# A helical minibinder against a Jatrophihabitans cupin

A tryptophan on one of the target's strands marks this binding site, with an isoleucine and a leucine on either side of it and polar loops nearby. The target is a cupin domain-containing protein from Jatrophihabitans, possibly just one domain of it, and the binder has 72 residues. All structures here are computed, and the effect of each replacement is inferred from the modelled interface rather than measured.

Target sequence: MRIIHGSGMSTIMASPANFTGRVWRTDYLQPPDLDHLAGSKFLYEPGARSFWHMHEREQAIVGVYGNGLVSWEGLQVPAELRAGDWWHVEPGVPHWHGASPTSAFAHLAVTAGGPTIWLHEVSESDYRASPPTGHDADSPA

Starting binder: SEEERAALLAELRELYSEFVEQAADAKAFIKKLGEKAGGEKRERYAKILERQMKWSAEVIERLERGIEKLAQ

Modelled complex:
Amino acid sequence: MRIIHGSGMSTIMASPANFTGRVWRTDYLQPPDLDHLAGSKFLYEPGARSFWHMHEREQAIVGVYGNGLVSWEGLQVPAELRAGDWWHVEPGVPHWHGASPTSAFAHLAVTAGGPTIWLHEVSESDYRASPPTGHDADSPA
Amino acid sequence: SEEERAALLAELRELYSEFVEQAADAKAFIKKLGEKAGGEKRERYAKILERQMKWSAEVIERLERGIEKLAQ
């Protein structure tokens, strides 16, 4: 059992193979193999987002700063993920997450192990497919 | 400059290798998910795989052309 002190961890730019725009990641839980938890923090500049991807196992995404946009297979338009919100990501479900076009966003990601499977880039049209200006009760939290 | 060209070429080669490896991993994993899944889920994973393979092939082809052009 150990405490991992965040102040000692390096932040690197996330790969452009997996992210659109400037995204910075800090890896806190760096497992020796795919049978252990992986834990990271991601910081998105405005307009930046991940590609579509999925995980072999469960993931928790927790908003830390700003307002994010998220989506998953079957969702019509991106949903908002705010600081303090928790998002349970199911295994084998394609999804993406990122910042809004006008503000930065940061979140934690803890994955129950297993690989991340990268799919394809999120197009500008899909990224900007926002709900109507009115409040919509069907928007996920 | 020649230094800028060399740095860009190195970046493209690294991206190329990363995309090739990721495509192979995705293909193997999605196929495994489809084999374990039944009914409608199996067909969904087949469509996901087809889309991923098409996209990966397009990206890899573009990277190959870019690398070839810069290497001349």
């Amino acid at each position: 059992m150990r405490i991992i002190h965040g102040s000692g961890m390096s932040t690197i730019m996330a790969s452009p193979a997996n992210f659109t725009g400037r995204v910075w990641r800090t890896d806190y839980l760096q497992p020796p193999d795919l049978d252990h938890l992986a834990g990271s923090k991601f910081l998105y500049e405005p307009g930046a987002r991940s590609f579509w991807h999925m995980h072999e196992r469960e993931q928790a995404i927790v908003g830390v700063y700003g307002n994010g946009l998220v989506s998953w297979e079957g969702l019509q338009v991106p949903a908002e993920l705010r600081a303090g919100d928790w998002w349970h990501v199911e295994p084998g479900v394609p999804h993406w997450h990122g910042a809004s076009p006008t503000s930065a966003f940061a979140h934690l990601a803890v994955t129950a192990g297993g690989p991340t499977i990268w799919l394809h880039e999120v197009s500008e049209s899909d990224y900007r497919a926002s709900p109507p200006t009115g409040h919509d009760a069907d928007s996920p939290a | 400059s020649e230094e800028e060209r060399a740095a860009l070429l190195a970046e493209l080669r690294e991206l190329y290798s990363e995309f090739v490896e990721q495509a192979a991993d995705a293909k193997a994993f999605i196929k495994k998910l489809g084999e374990k899944a039944g009914g409608e889920k199996r067909e969904r994973y087949a469509k996901i795989l087809e889309r991923q393979m098409k996209w990966s092939a397009e990206v890899i082809e573009r990277l190959e052309r870019g690398i070839e052009k810069l290497a001349q």

The binder's first helix runs from the target's Ser15–Asn18 loop past target Trp118 to Met54 and Ile117. Its second helix reaches target Glu73, Gly92 and the stretch from Trp118 to Glu121. Every replacement is in the binder, and each step is made on, and compared with, the best design so far, called the reference.

## Step 1: Leu15Phe/Phe19His/Asp25Ala/Ile30Val

Predicted affinity decreases sharply, and the binder can no longer be placed reliably. In the reference, Leu15 and Phe19 cover target Ala17, Ile30 rests against target Met54 and Ile117, and Asp25 only grazes Ile117. Disturbing both hydrophobic patches together is probably too much, though no single replacement can be blamed.

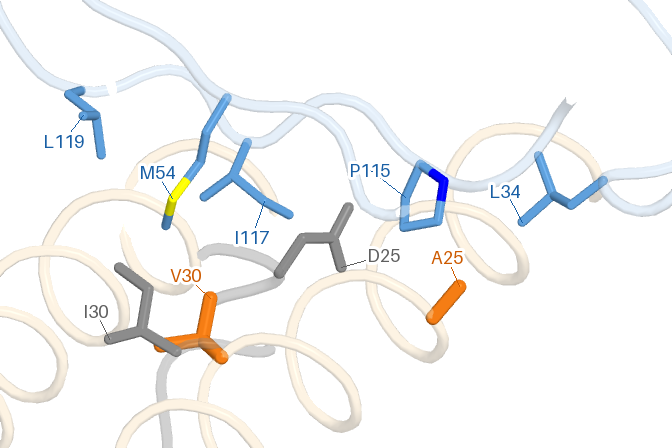
Ile30Val and Asp25Ala near target Met54 and Ile117, with old side chains gray, new ones orange and target residues blue. Only one of the repeated predictions is pictured each time, with dashes for its possible hydrogen bonds; only those that persist from model to model count as bonds in the text.

## Step 2: Gln22Trp/Ile30Phe

This pair is predicted to be very harmful, leaving no trustworthy model of the complex. Gln22 lies against target Trp118 while hydrogen-bonding to target Asn18. An indole may be too bulky to do both, and a phenyl ring may crowd the space Ile30 occupies.

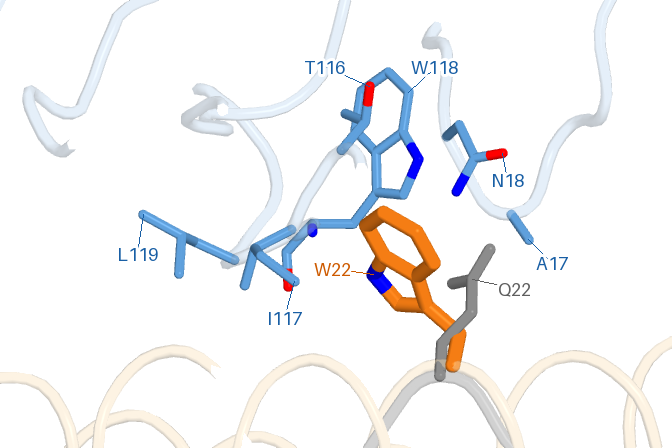
Gln22Trp, laid onto the reference pose, near target Asn18 and Trp118.

## Step 3: Ala6Lys/Gln22Asn

Predicted binding is improved, and this design becomes the reference. Position 6 stays clear of the target, while Asn22 keeps both the hydrogen bond to target Asn18 and the contact with target Trp118. The shorter amide may do the same job with less flexibility, but the contacts alone do not explain the gain.

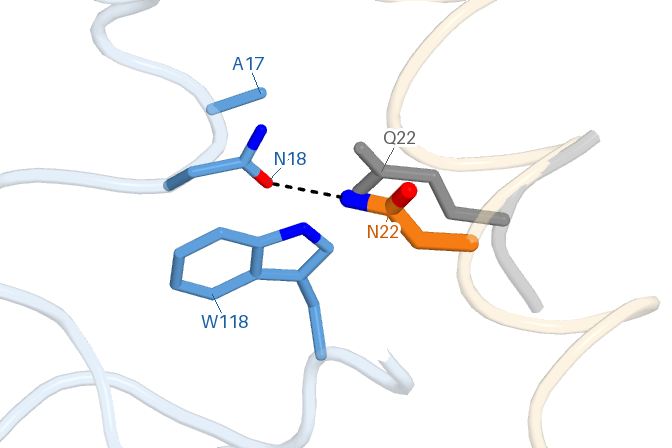
Gln22Asn beside target Ala17, Asn18 and Trp118.

## Step 4: Gln52Ala/Trp55Ser

Here predicted binding is greatly reduced, and the docking becomes uncertain. Gln52 hydrogen-bonds to the backbone of target Trp118 and Leu119, and Trp55 spreads across target Phe51, Leu119, His120 and Glu121. Two small side chains presumably strip the second helix of much of its grip.

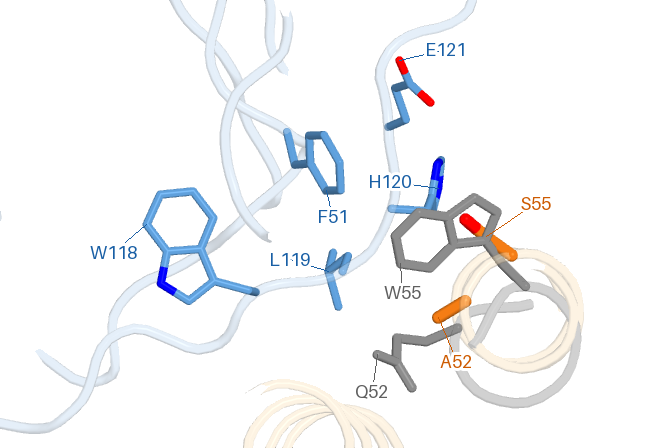
Gln52Ala and Trp55Ser beside target Phe51 and Trp118 through Glu121.

## Step 5: Ala10Glu/Phe29Tyr

The two replacements are predicted to be harmless, with no clear gain, so the reference stays. Position 10 is off the interface. Where Phe29 meets target Met54, Glu56 and Ile117, Tyr29 meets Pro115 and Ile117, apparently an even trade.

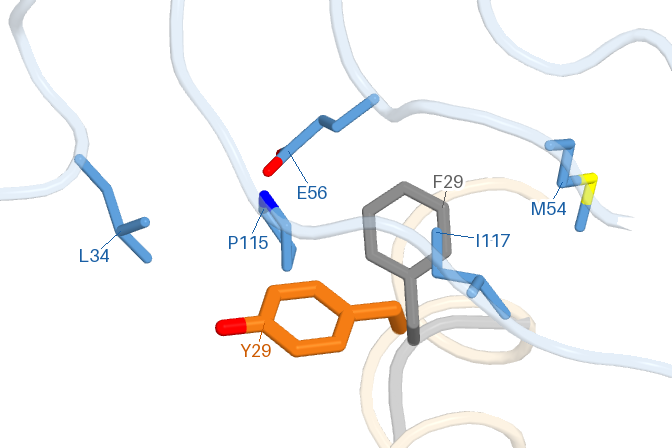
Phe29Tyr among target Met54, Glu56, Pro115 and Ile117.

## Step 6: Glu18Ser/Tyr45Phe

Predicted binding is essentially unchanged, and neither replacement is kept. Ser18 gives up the hydrogen bond to target Ser15, Phe45 lacks the hydroxyl that bonded to the backbone of target Gly92, and binder Arg51 loses its bond to target His120. Binder Arg44 now bonds to the Gly92 backbone, which may partly compensate.

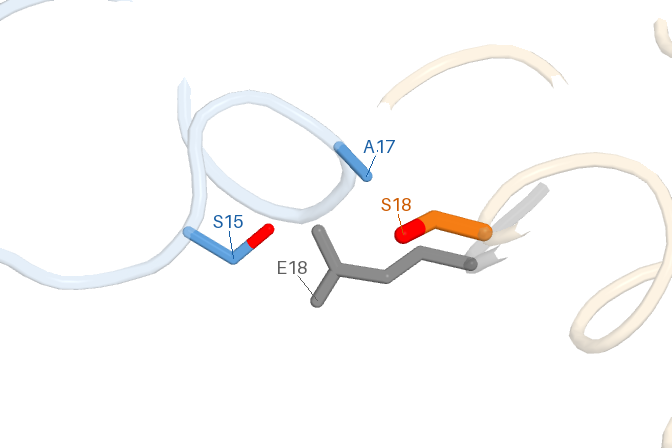
Glu18Ser next to target Ser15 and Ala17.

## Step 7: Glu18Ile/Asn22Leu/Ala26Glu/Trp55Asn

Predicted affinity decreases steeply, with no dependable placement of the binder. Isoleucine and leucine cannot make the side-chain hydrogen bonds to target Ser15 and Asn18. Glu26 brings charge close to target Ile117 and Trp118, and Asn55 offers far less surface than tryptophan. Any of these could contribute.

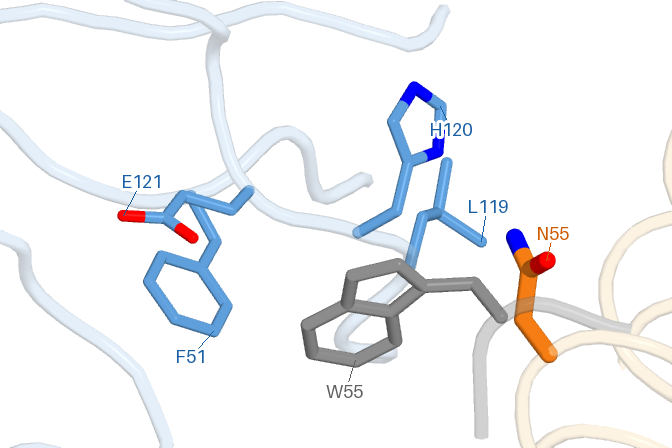
Trp55Asn, laid onto the reference pose, near target Phe51, Leu119 and His120.

## Step 8: Glu18Arg/Leu33Gln

The combination is predicted to be severely harmful, and the binding mode is left unresolved. Losing the bond from Glu18 to target Ser15 was tolerated in step 6. Suspicion therefore falls on arginine's bulk and opposite charge, or on making Leu33 polar where it brushes target Met54 and Gly92.

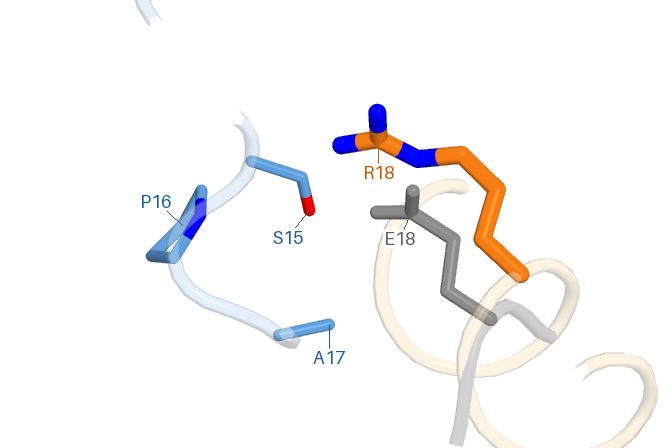
Glu18Arg, laid onto the reference pose, beside target Ser15, Pro16 and Ala17.

## Step 9: Lys6Gln/Asn22Gln/Ala28Glu/Lys32Arg

Predicted binding is reduced. Positions 6 and 28 are away from the target, and Arg32 loses the faint contact Lys32 had with target Glu56. Gln22 still reaches target Asn18 and Trp118, but binder Gln52 drops its bond to the backbone of target Leu119. Together with step 3, this suggests a preference for Asn22 without isolating it.

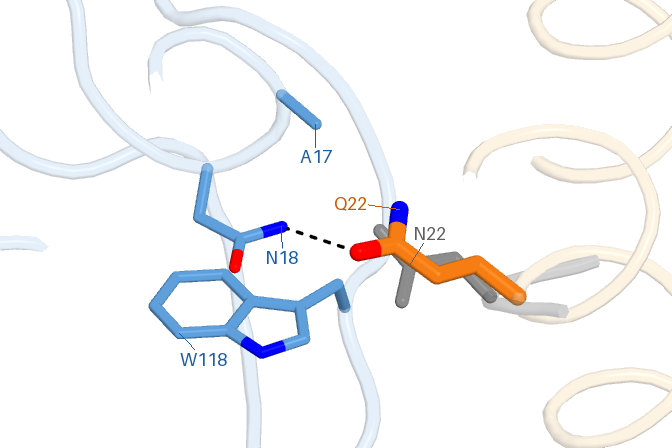
Asn22Gln beside target Ala17, Asn18 and Trp118.

## Step 10: Phe19Val/Ala26Val

With these two valines, predicted affinity decreases drastically and no convincing complex forms in the model. Val19 is probably too short to span target Ala17 and Phe51 as the ring does. Val26 adds bulk where alanine just reaches target Ile117 and Trp118, and valine also suits a helix less well.

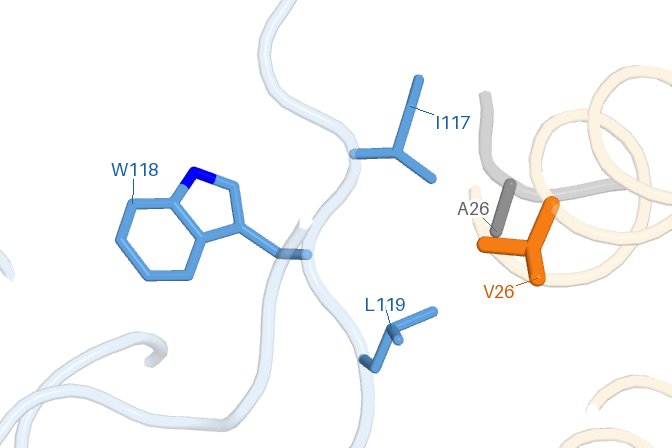
Ala26Val facing target Ile117, Trp118 and Leu119.

## Step 11: Ile30Val/Arg44Lys/Tyr45Asp/Arg51His

This set is predicted to be very harmful, leaving the binder's position in doubt. It alters the residues that touch target Met54, form a salt bridge with target Glu73, and hydrogen-bond to target Gly92 and His120. Asp45 is a plausible culprit, since it removes the ring that Phe45 preserved and adds an acid near target Glu73.

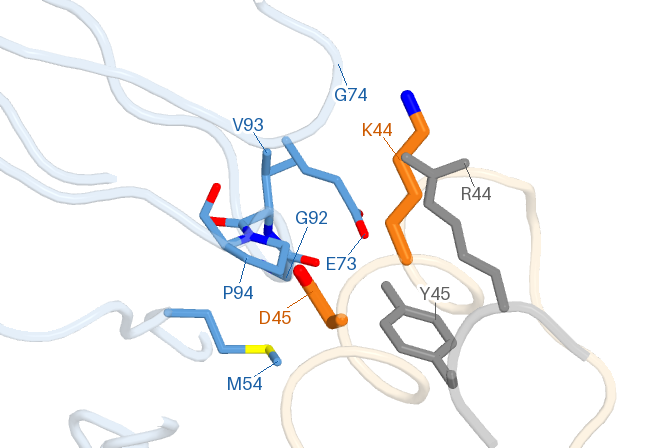
Arg44Lys and Tyr45Asp, laid onto the reference pose, near target Met54, Glu73 and Gly92.

## Step 12: Asn22Asp/Leu33Ile

Although both replacements look conservative, predicted binding is much reduced and the model settles on no reliable arrangement. Asp22 lacks the amide's hydrogen-bond donor and would put a charge against target Trp118. Ile33 moves a branch closer to the helix backbone, which may fit poorly near target Met54.

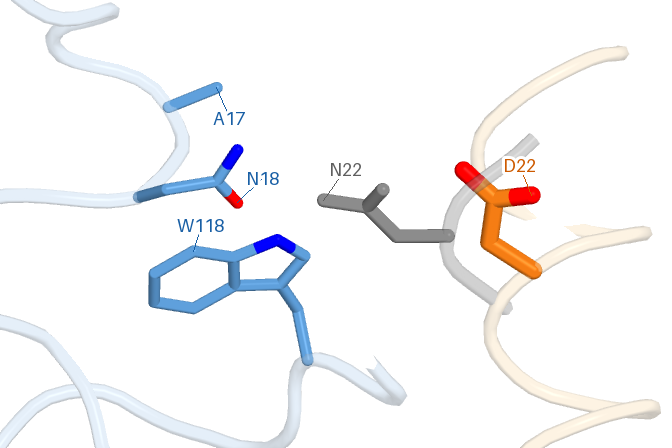
Asn22Asp next to target Ala17, Asn18 and Trp118.

## Step 13: Glu21Asp/Phe29Tyr/Lys32Arg/Arg51Glu

Predicted affinity increases, and all four replacements enter the reference. Arg32 forms a salt bridge with target Glu56, while Tyr29 again lies against target Pro115 and Ile117. Binder Ile30 gains contact with target Ile117, and binder Leu33 and Tyr45 close in on target Met54. Asp21 has no lasting contact, and Glu51 gives up arginine's hydrogen bond to target His120.

Neither Tyr29 nor Arg32 brought a gain in its earlier setting. They may cooperate, with the shifted ring leaving Glu56 open to arginine, but the other two replacements could matter too.

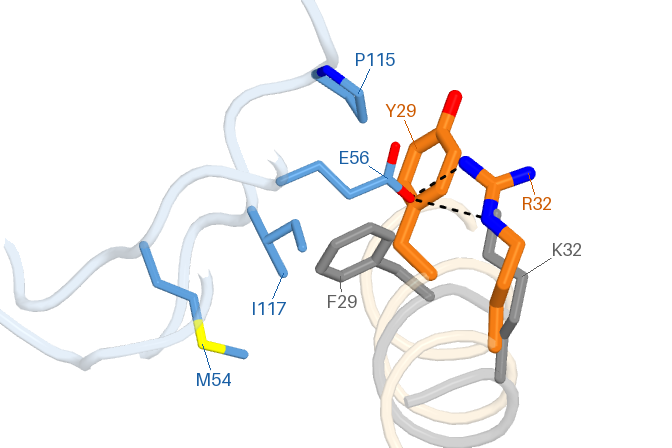
Phe29Tyr and Lys32Arg with target Met54, Glu56, Pro115 and Ile117.

## Step 14: Leu15Ile/Asn22Glu/Ala26Lys/Arg44Lys

Predicted binding is sharply reduced, and the interface is no longer well defined. Glu22 and Lys26 would both place charge beside target Trp118, which seems the likeliest problem. The step also reshapes Leu15, against target Pro16 and Ala17, and replaces the arginine that engages target Glu73 and Gly92.

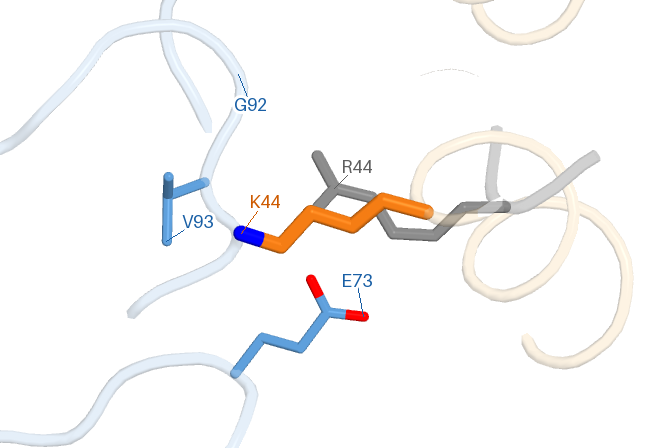
Arg44Lys near target Glu73, Gly92 and Val93.

## Step 15: Phe19Trp/Ala26Ser/Arg32Glu/Gln52Ala

These replacements are predicted to be highly harmful, and no credible docking emerges. Glu32 would turn the salt bridge with target Glu56 into a repulsion, and Ala52 cannot reach the backbone of target Trp118. A larger ring at 19 and a hydroxyl at 26 may add to the damage.

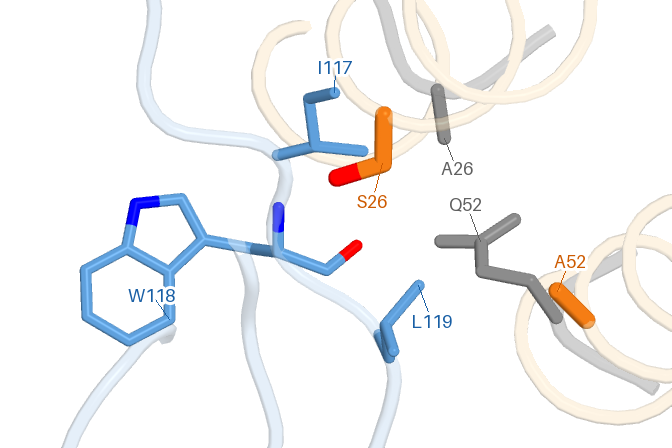
Gln52Ala and Ala26Ser, laid onto the reference pose, beside target Ile117, Trp118 and Leu119.

## Step 16: Tyr16Arg/Ala28Lys

Predicted binding is improved, making this the new reference. Neither position holds a steady contact with the target before or after, so contacts offer no explanation. The added positive charge might complement the acidic target or steady the binder's helix.

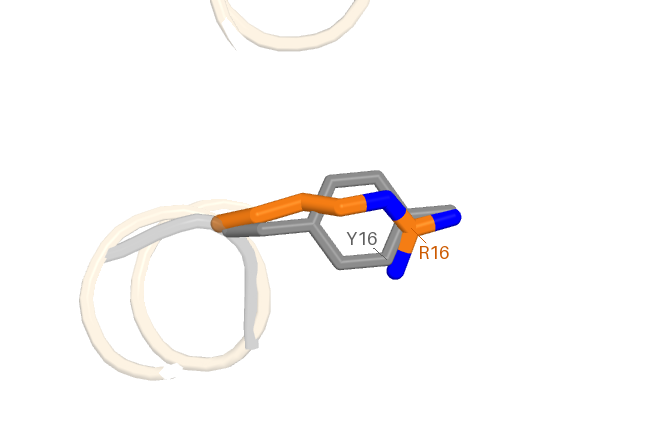
Tyr16Arg, with no target residue close enough to be drawn.

## Step 17: Tyr29Ile/Arg32Val

Predicted affinity decreases greatly. Ile29 still touches target Pro115 and Ile117, but Val32 cannot make the salt bridge to target Glu56, and binder Leu33 comes away from target Met54. Much of what step 13 added is undone, though the smaller side chain at 29 may share the blame with the lost charge.

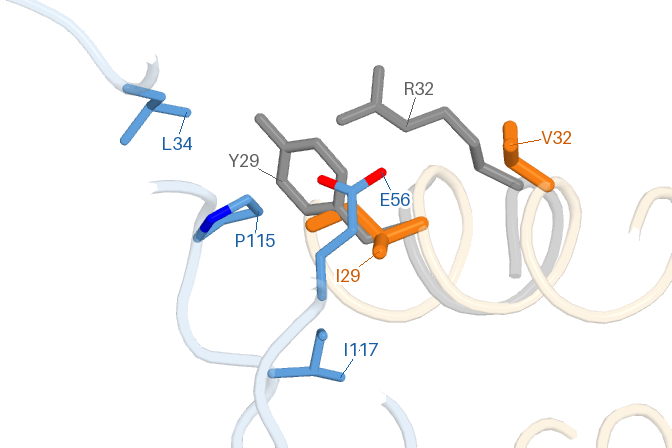
Tyr29Ile and Arg32Val near target Glu56, Pro115 and Ile117.

## Step 18: Phe19Tyr/Leu33Thr

This pair is predicted to be markedly harmful. Tyr19 keeps the ring's contacts with target Ala17 and Phe51. Thr33, however, loses leucine's contacts with target Met54 and Glu56, and binder Tyr45 sits less closely against target Gly92. That points toward position 33, without ruling out a cost from the new hydroxyl at 19.

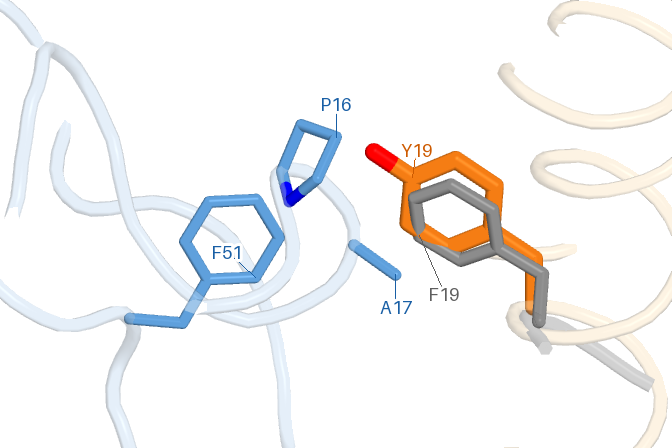
Phe19Tyr beside target Pro16, Ala17 and Phe51.

## Step 19: Glu18Gln/Arg44Lys

Predicted binding is about unchanged, and the reference stands. Gln18 keeps the hydrogen bond to target Ser15 and Lys44 keeps the salt bridge to target Glu73, while binder Gln52 shifts its backbone bond from target Trp118 to His120. Lys44 alone is therefore unlikely to explain the losses in steps 11 and 14.

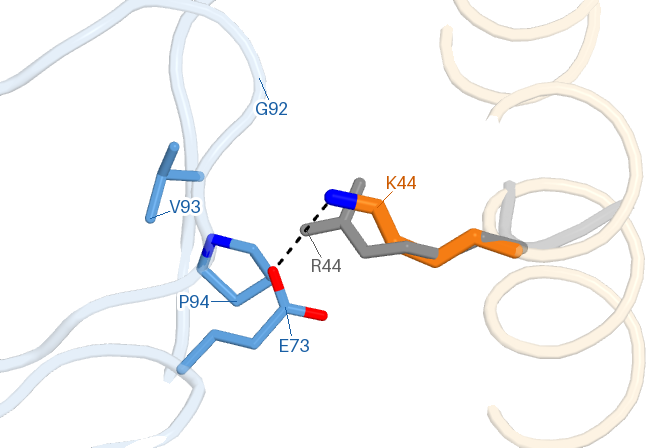
Arg44Lys with target Glu73, Gly92, Val93 and Pro94.

## The final design

The best design is that of step 16, carrying Ala6Lys/Tyr16Arg/Glu21Asp/Gln22Asn/Ala28Lys/Phe29Tyr/Lys32Arg/Arg51Glu. Its interface is modelled with confidence, and its predicted binding is far better than the starting design's.

Final binder: SEEERKALLAELRELRSEFVDNAADAKKYIKRLGEKAGGEKRERYAKILEEQMKWSAEVIERLERGIEKLAQ

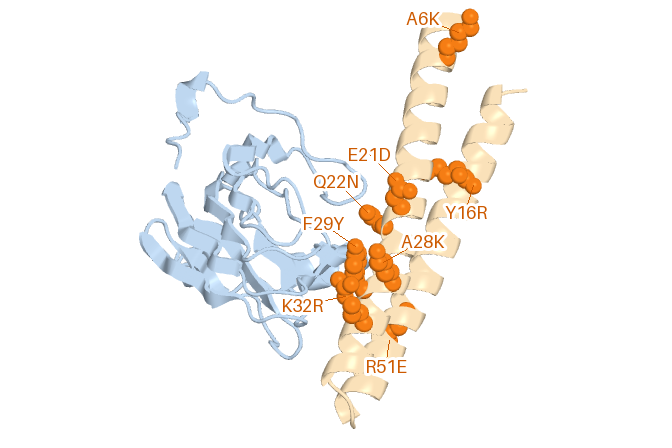
The final complex, target pale blue and binder pale orange, with side chains that differ from the start as orange spheres.

## What this target wants

The predictions favor a closely fitted hydrophobic face. Binder Leu15 and Phe19 cover target Ala17 and its surroundings, while Tyr29, Ile30, Leu33 and a ring at 45 gather around target Met54, Pro115 and Ile117. Binder Ile48 and Trp55 rest on target Leu119, with the tryptophan extending to Phe51 and His120.

Among polar groups, they favor a neutral amide at 22, probably asparagine, for target Asn18, and glutamine at 52 for the backbone around target Trp118. Arginine at 32 pairs with target Glu56, and either arginine or lysine at 44 with target Glu73. Position 18 accepts glutamate, glutamine or serine, and Arg51 appears dispensable.

The predictions argue against bulk or charge at 22 and 26, shrinking Trp55, removing the positive charge at 32, and replacing Phe19, Ile30 or Leu33. Because replacements always came in groups, these preferences describe recurring patterns and remain inferences for any single position.